The starting design was a 75-residue minibinder against a peptidase C-terminal archaeal/bacterial domain-containing protein from unclassified Acidobacteriota. All structures and effects on binding were computed rather than measured.

Starting design: QEVRRRPREPGLNAFIDAFRDYLENDLGLDPDDFDSEFRFIVRNNRYYGSAQLGDYYIRAYSDRDLDYYVFRRVQ

Target: MLMRRSLSILLLLLAGCGGNTTTAPTTSTDTGSTTTVSAPTTSEVWTSVLPVGGFKFYSFAVAVNGTVNITLTQARGQFVPSTVQLAIGVGQPSGTDCTTTQTVTAAASATPQVTTTLGPGTYCARVADIGNLFAPATFVVQIDHP

Here is the predicted structure of the unmutated complex.
């Protein structure tokens, strides 16, 4: 069974690292820790349209304590440069928004912009314009979690 | 309506591509519409997908033996 990743616009958008690996080597070697940190076993891909000056968020459930990776893999659109920097964060749902505990400003990449360890529970990923959009942007976010 | 497609290659990206193709070519919908939101899940080596586009809600999944992707409009 051969993997052919180069033939689709979505494959280009979601395929990091060429030959693509599903391995997330975020195993902690923390001395004194007794907590098990699970590698991601679920991948969720979320795509939507970010309004100028707006935000969107997506809720996901973590089943066990483990590594969570959030990757903005694409931001595109008419008059949207591929290098546009957006706010990408993780946090907990708070009604009509996501209250982020970690946020970074970055452009789309095949490498996660947010890596963290989370216990079992409900969380959210958040994408926001920080004043860099002049037109709506289609974005793709991958969320890998246990 | 339900549509089945044979995967040309394995992987979540191929599943997503087939889903977007179904929306554009079978339903005549624009996956990049302002009112669009897509969710894809990989669990236990199976693929699941859903999309909301305006008043349309669409679901997708891989078959149990990965012989087919199945797409259908729920609303």
């Amino acid at each position: 069974m051969l993997m052919r990743r180069s033939l689709s616009i979505l494959l280009l958008l979601l395929a990091g690292c060429g030959g693509n690996t599903t391995t997330a080597p975020t195993t902690s070697t923390d001395t004194g820790s007794t907590t098990t940190v699970s590698a991601p076993t679920t991948s969720e891909v979320w795509t939507s349209v970010l309004p100028v000056g707006g935000f969107k968020f997506y809720s996901f459930a973590v089943a066990v304590n483990g590594t969570v990776n959030i990757t903005l893999t694409q931001a595109r659109g008419q008059f949207v440069p591929s290098t546009v920097q957006l706010a990408i964060g993780v946090g907990q749902p708070s009604g009509t928004d996501c209250t982020t505990t970690q946020t970074v400003t970055a452009a789309a990449s095949a490498t996660p912009q947010v890596t963290t360890t989370l216990g079992p529970g409900t969380y959210c990923a958040r994408v926001a314009d920080i004043g860099n959009l002049f037109a709506p942007a289609t974005f793709v976010v991958q969320i890998d979690h246990p | 309506q339900e549509v089945r497609r044979r995967p040309r290659e394995p992987g979540l990206n191929a599943f997503i591509d087939a889903f977007r193709d179904y929306l554009e070519n079978d339903l005549g919908l624009d996956p990049d519409d302002f009112d669009s939101e897509f969710r894809f899940i990989v669990r236990n080596n199976r693929y699941y997908g859903s999309a909301q586009l305006g008043d349309y809600y669409i679901r997708a999944y891989s078959d149990r033996d990965l012989d087919y992707y199945v797409f259908r409009r729920v609303q």

The binder's second strand lay alongside a target strand, with Phe38, Phe40 and Val42 making backbone hydrogen bonds to target Thr47, Val45 and Ser43. Binder Ser36 and Glu37 hydrogen-bonded to target Ser48 and Trp46, while Arg39 and Ile41 rested against target Tyr58 and Glu44. In a binder loop, Phe34 covered target Val49 and Pro136, and Asp32 formed a salt bridge with target Arg76, which also lay near the like-charged binder Arg20.

## Design 1: L12F

Relative to the starting design, L12F was predicted to bind better. Leu12, in the binder's first helix, had only grazed target Val45, whereas Phe12 packed against it in a shifted pose. The larger ring probably covered this hydrophobic side chain more fully. This became the running best.

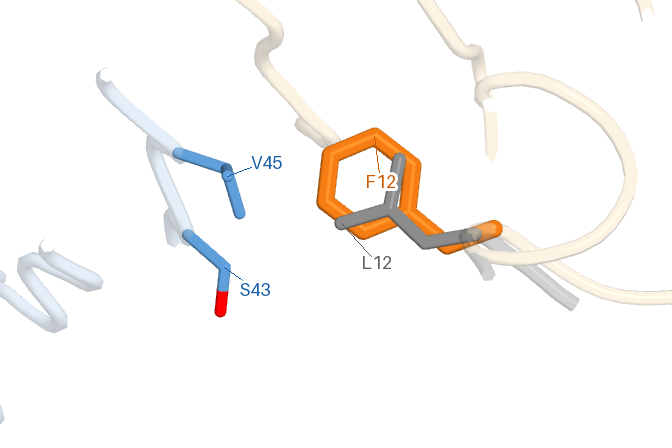
L12F beside target Ser43 and Val45, with the old side chain gray, the new one orange and target residues blue. Each close-up shows one of several predicted models, with close polar atoms joined by dashes; only those that persist from model to model count as bonds in the text.

## Design 2: F12G+F40M

F12G+F40M greatly weakened predicted binding, and the binder could not be placed reliably. Both phenylalanines had packed against target Val45, one from the helix and one from the strand. Losing that aromatic cover was a plausible cause, although the two mutations were not separated.

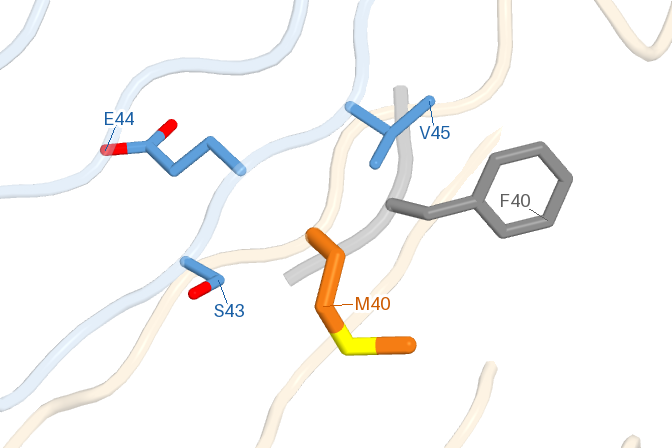
F40M, overlaid on the earlier pose, near target Ser43, Glu44 and Val45.

## Design 3: F12Y

The F12Y variant was expected to lose much of its affinity, and no dependable pose emerged. Tyrosine differs from phenylalanine only by a hydroxyl, which suggested that the space around target Val45 had little tolerance for added length or polarity.

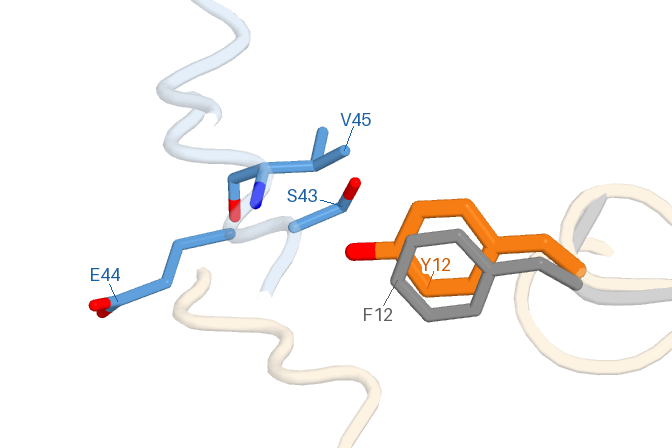
F12Y, overlaid on the earlier pose, near target Ser43, Glu44 and Val45.

## Design 4: E37K+R43K

The modelled grip of E37K+R43K loosened sharply, leaving its position uncertain. Binder Glu37 had both hydrogen-bonded to and packed against target Trp46, while Arg43 only brushed target Thr42. Lysine cannot accept a hydrogen bond, making the charge reversal the likelier cause, though it was not tested alone.

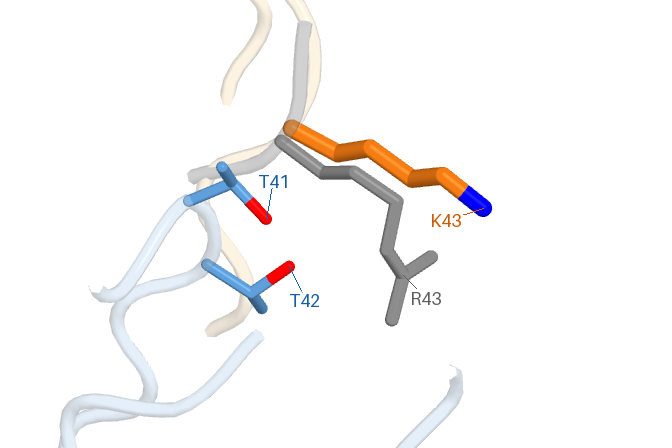
R43K, overlaid on the earlier pose, near target Thr41 and Thr42.

## Design 5: S36Q

S36Q lowered predicted affinity substantially and gave no reliable binding mode. In the running best, binder Ser36 made only light contact with target Thr47 and Ser48. Those contacts did not explain so large a loss, although a small residue may have suited this end of the strand.

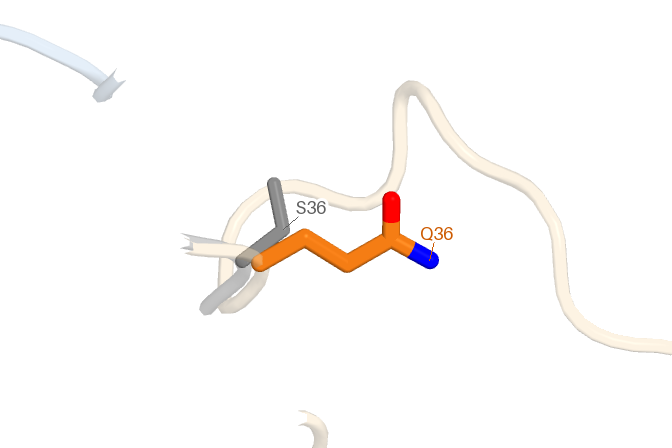
S36Q, overlaid on the earlier pose, with no target residue close enough to draw.

## Design 6: E37D+R43W

Relative to the running best, E37D+R43W was predicted to bind far worse, with no trustworthy pose. The pair shortened the acidic side chain facing target Trp46 and put a bulky ring near target Thr42. Either change, or their combination, could have been responsible.

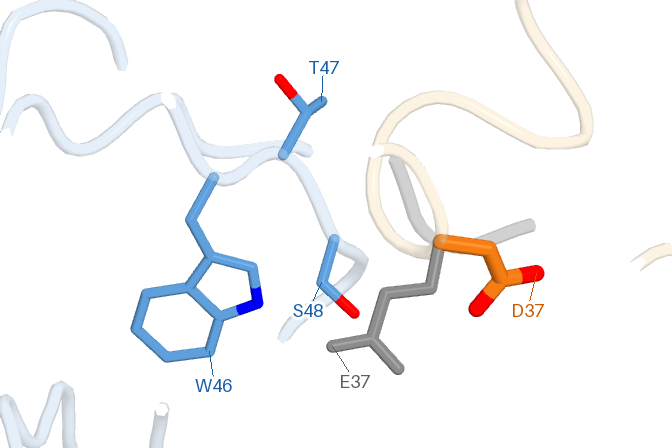
E37D, overlaid on the earlier pose, near target Trp46, Thr47 and Ser48.

## Design 7: F34K+V42L

F34K+V42L greatly strengthened computed binding and became the running best. The pose shifted, and loop residue Lys34 only skimmed target Val49, giving up the phenylalanine's packing on Val49 and Pro136. Binder Leu42 kept valine's backbone pairing and packing with target Ser43. The contacts did not account for the gain, and neither mutation could be credited alone.

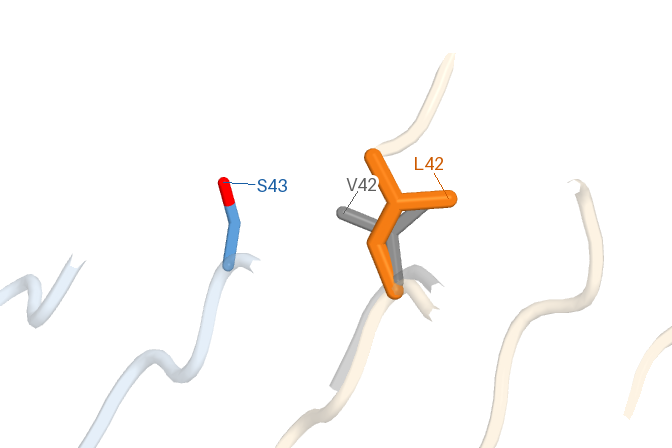
V42L beside target Ser43.

## Design 8: S36D

The S36D variant was predicted to lose considerable affinity. Binder Ser36 had lightly touched target Thr47, Ser48 and Val49; Asp36 reached only the first two. The pose moved, and new packing of binder Lys34 on target Val49 and binder Arg43 on target Thr42 did not compensate. Like glutamine, aspartate may have been too large here.

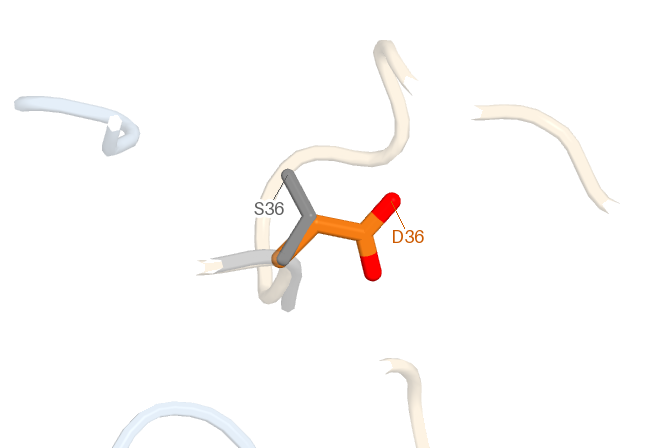
S36D, with the previous binder overlaid on the new pose and no target residue close enough to draw.

## Design 9: F38H

The predicted grip of F38H tightened, and the mutation was carried forward. His38 preserved the backbone pairing and packing with target Thr47, although the shifted pose cost binder Phe40 its packing on target Val45. A smaller, more polar ring may have suited threonine in this setting, but the contacts offered no clear explanation.

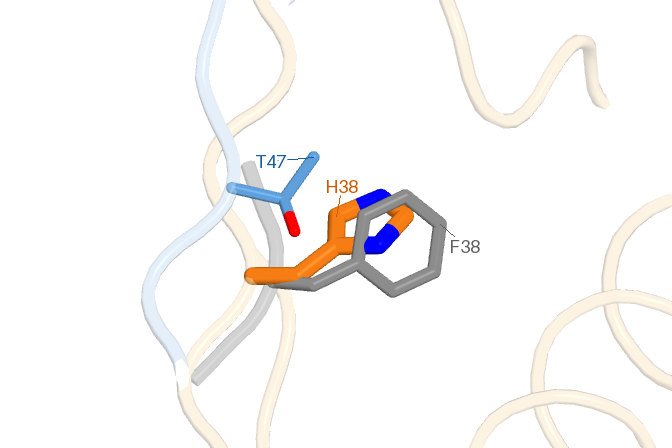
F38H beside target Thr47.

## Design 10: R43Y

R43Y lowered computed affinity. Binder Arg43 had brushed target Thr42, and Tyr43 made similarly faint contact with Thr41 and Thr42. Binder Phe40 regained its packing on target Val45, so the contacts left the decline unexplained.

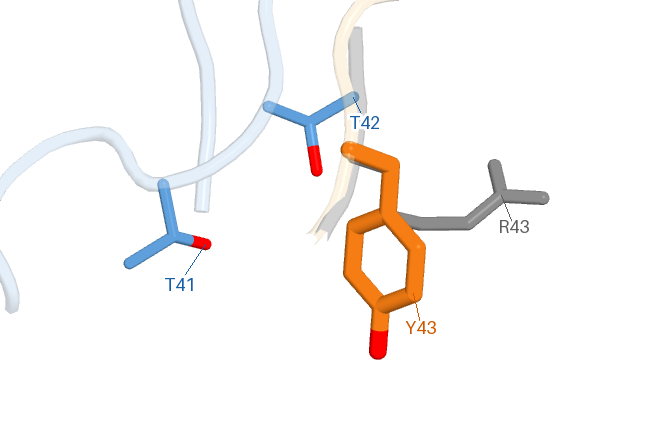
R43Y near target Thr41 and Thr42.

## Design 11: E37A

Relative to the running best, E37A was expected to bind far worse, and its placement was unreliable. Alanine removed the carboxylate and most of the side chain that had met target Trp46. As a single mutation, it showed that the prediction depended on binder Glu37, probably through its hydrogen bond.

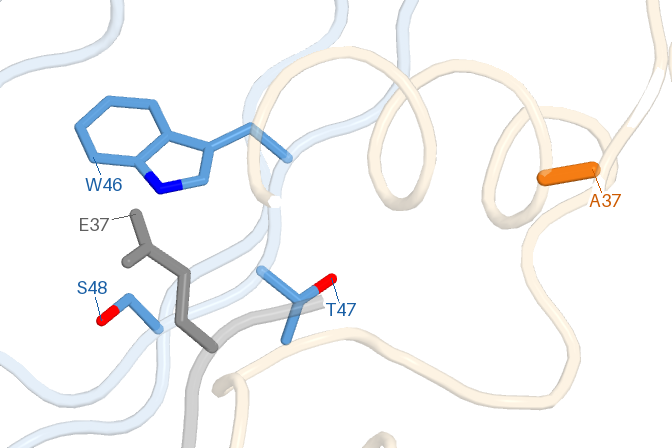
E37A, overlaid on the earlier pose, near target Trp46, Thr47 and Ser48.

## Design 12: D67R

D67R left predicted binding about as it was and was not retained. Neither residue at this binder loop position touched the target consistently, which probably explained why even a charge reversal mattered little.

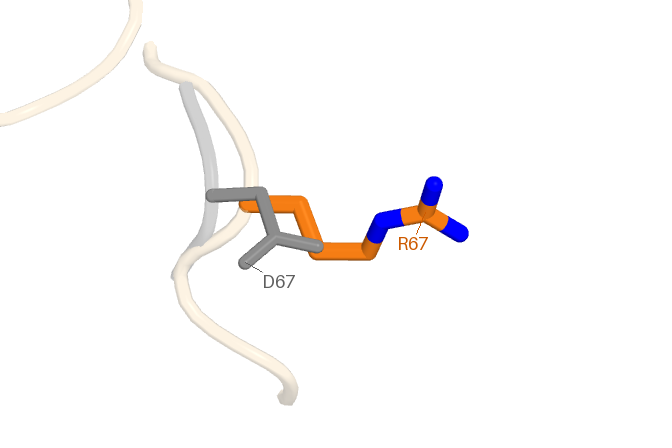
D67R, with no target residue close enough to draw.

## Design 13: S36W

The S36W variant suffered a large loss of modelled affinity. Binder Ser36 had by then recovered its backbone hydrogen bond to target Ser48, whereas Trp36 merely grazed Thr47, Ser48 and Val49. Added packing of binder Arg43 on target Thr42 did not offset this. The bulky side chain probably kept the backbone from settling against the target.

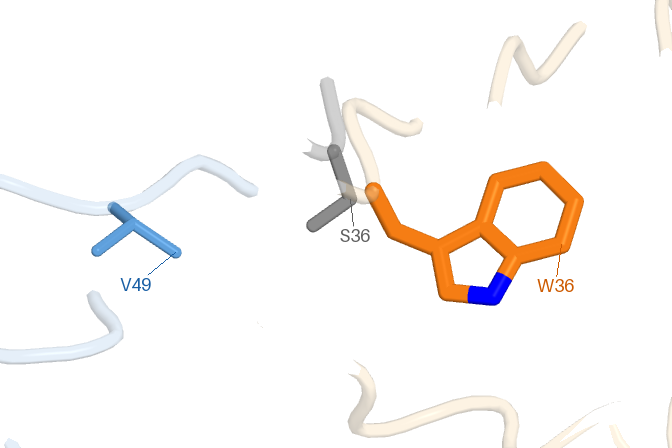
S36W near target Val49.

## Design 14: E37V+R39Y

The computed grip of E37V+R39Y loosened drastically, with no credible pose. Valine could not reproduce binder Glu37's hydrogen bond to target Trp46. Binder Arg39 had formed a salt bridge with target Glu44 and had hydrogen-bonded to and packed against target Tyr58; tyrosine lacked the charge for that bridge. Both losses may have contributed.

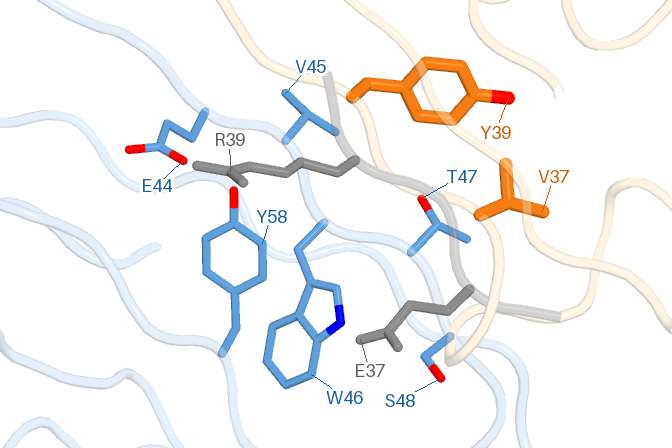
E37V+R39Y, overlaid on the earlier pose, near target Glu44, Trp46 and Tyr58.

## Design 15: E37R+H38F

E37R+H38F reduced predicted affinity steeply, and the binder again found no dependable position. Phenylalanine at binder position 38 had paired with target Thr47 in earlier designs. Suspicion therefore fell mainly on Arg37, which replaced the hydrogen-bond acceptor facing target Trp46 with a positively charged donor.

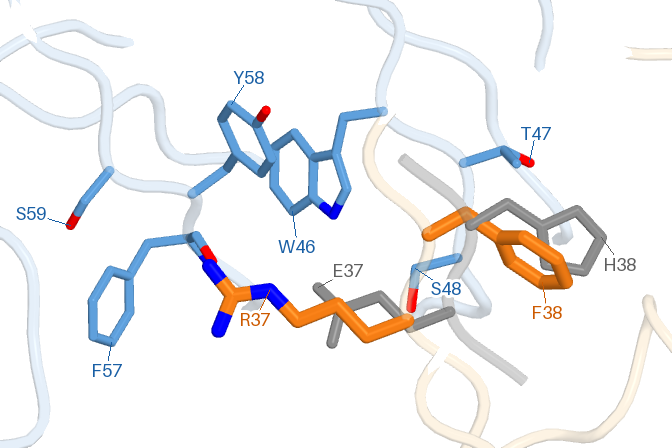
E37R+H38F near target Trp46, Thr47 and Tyr58.

## Design 16: L23I+E37D

Relative to the running best, L23I+E37D was predicted to bind better, and both mutations were kept. Helix position 23 had no steady target contact before or after. Binder Asp37 retained the hydrogen bond to target Trp46 without glutamate's packing. As the pose shifted, binder Phe40 regained packing on target Val45 and His38 lost it on target Thr47.

The gain could not be assigned to either mutation. Aspartate was evidently acceptable here, so the decline in design 6 probably reflected R43W or the different background.

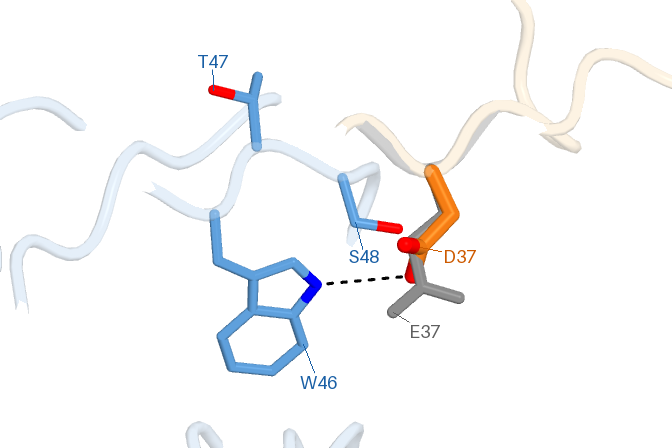
E37D, with the previous binder overlaid on the new pose, near target Trp46, Thr47 and Ser48.

## Design 17: I41A

I41A weakened modelled binding. Binder Ile41 had packed against target Glu44, but alanine only just reached Ser43 and Glu44. The pose shifted, and binder Leu42 lost its packing on target Ser43. Isoleucine's bulk and preference for strands probably helped seat this segment.

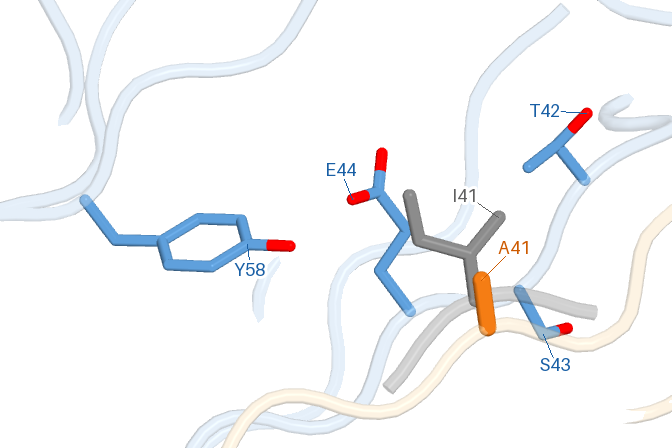
I41A near target Thr42, Ser43, Glu44 and Tyr58.

## Design 18: D33R+H38F

The D33R+H38F variant was expected to keep roughly the affinity of the running best, and was not adopted. Binder loop position 33 still only brushed target Val49, Phe38 maintained the backbone pairing with target Thr47, and binder Asp37 gained a hydrogen bond to target Ser48. Either ring appeared acceptable at position 38 in this background, unless the two mutations offset each other.

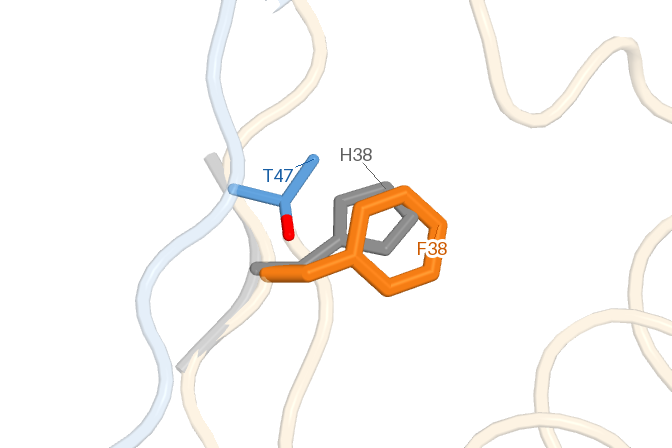
H38F beside target Thr47.

## Design 19: D37P

The predicted grip of D37P loosened greatly. Proline lost the hydrogen bond to target Trp46 and only skimmed Trp46, Thr47 and Ser48. Binder Ser36 also lost its backbone bond to target Ser48, although Lys34 gained packing on target Val49. Besides removing the carboxylate, proline probably distorted the strand.

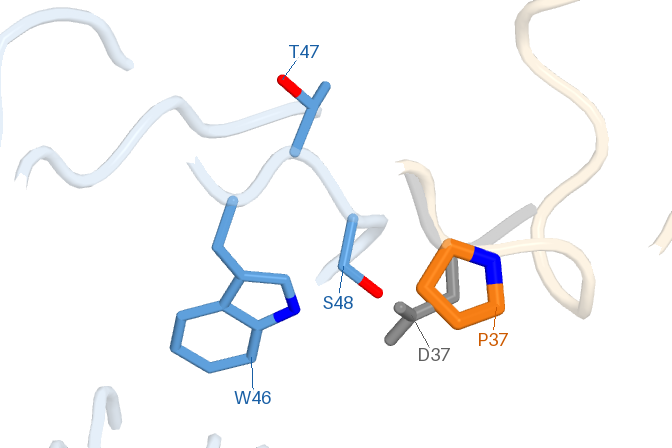
D37P near target Trp46, Thr47 and Ser48.

## What the predictions favored

Design 16 was the best overall, combining L12F, L23I, F34K, E37D, F38H and V42L. It was predicted to bind far better than the starting design, with a confidently modelled interface.

Final design: QEVRRRPREPGFNAFIDAFRDYIENDLGLDPDDKDSDHRFILRNNRYYGSAQLGDYYIRAYSDRDLDYYVFRRVQ

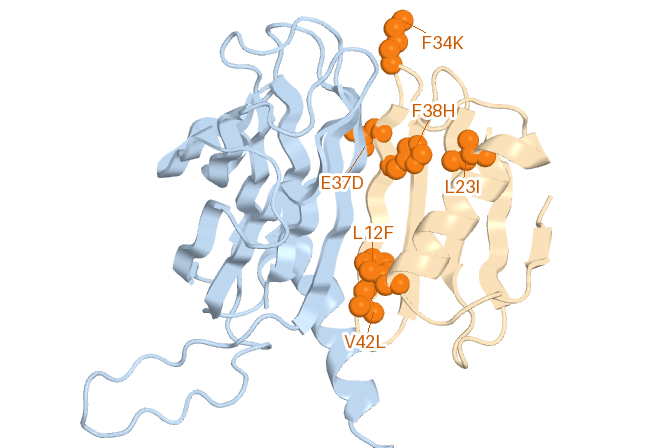
The final complex, with the target pale blue, the binder pale orange and side chains that differ from the start as orange spheres.

The predictions favored a binder strand whose positions 38, 40 and 42 paired through the backbone with target Thr47, Val45 and Ser43. Histidine or phenylalanine served at 38, and leucine was retained at 42. Target Val45 was best met with hydrophobic cover, supplied by binder Phe12, Ile16 and Phe40; tyrosine at 12 was strongly disfavored.

Binder position 37 called for an acidic side chain hydrogen-bonded to target Trp46, since every design with a basic or nonpolar residue there fared far worse. Position 36 favored a small serine beside target Ser48 over glutamine, aspartate or tryptophan. Position 41 preferred isoleucine to alanine against target Glu44, and position 43 preferred arginine to tyrosine by target Thr42. Binder Arg39 on target Tyr58 and the salt bridge from binder Asp32 to target Arg76 also remained, though neither was tested alone. Overall, the predictions favored preserving the paired strand while avoiding bulk at 36, loss of the carboxylate at 37 and added polarity at 12.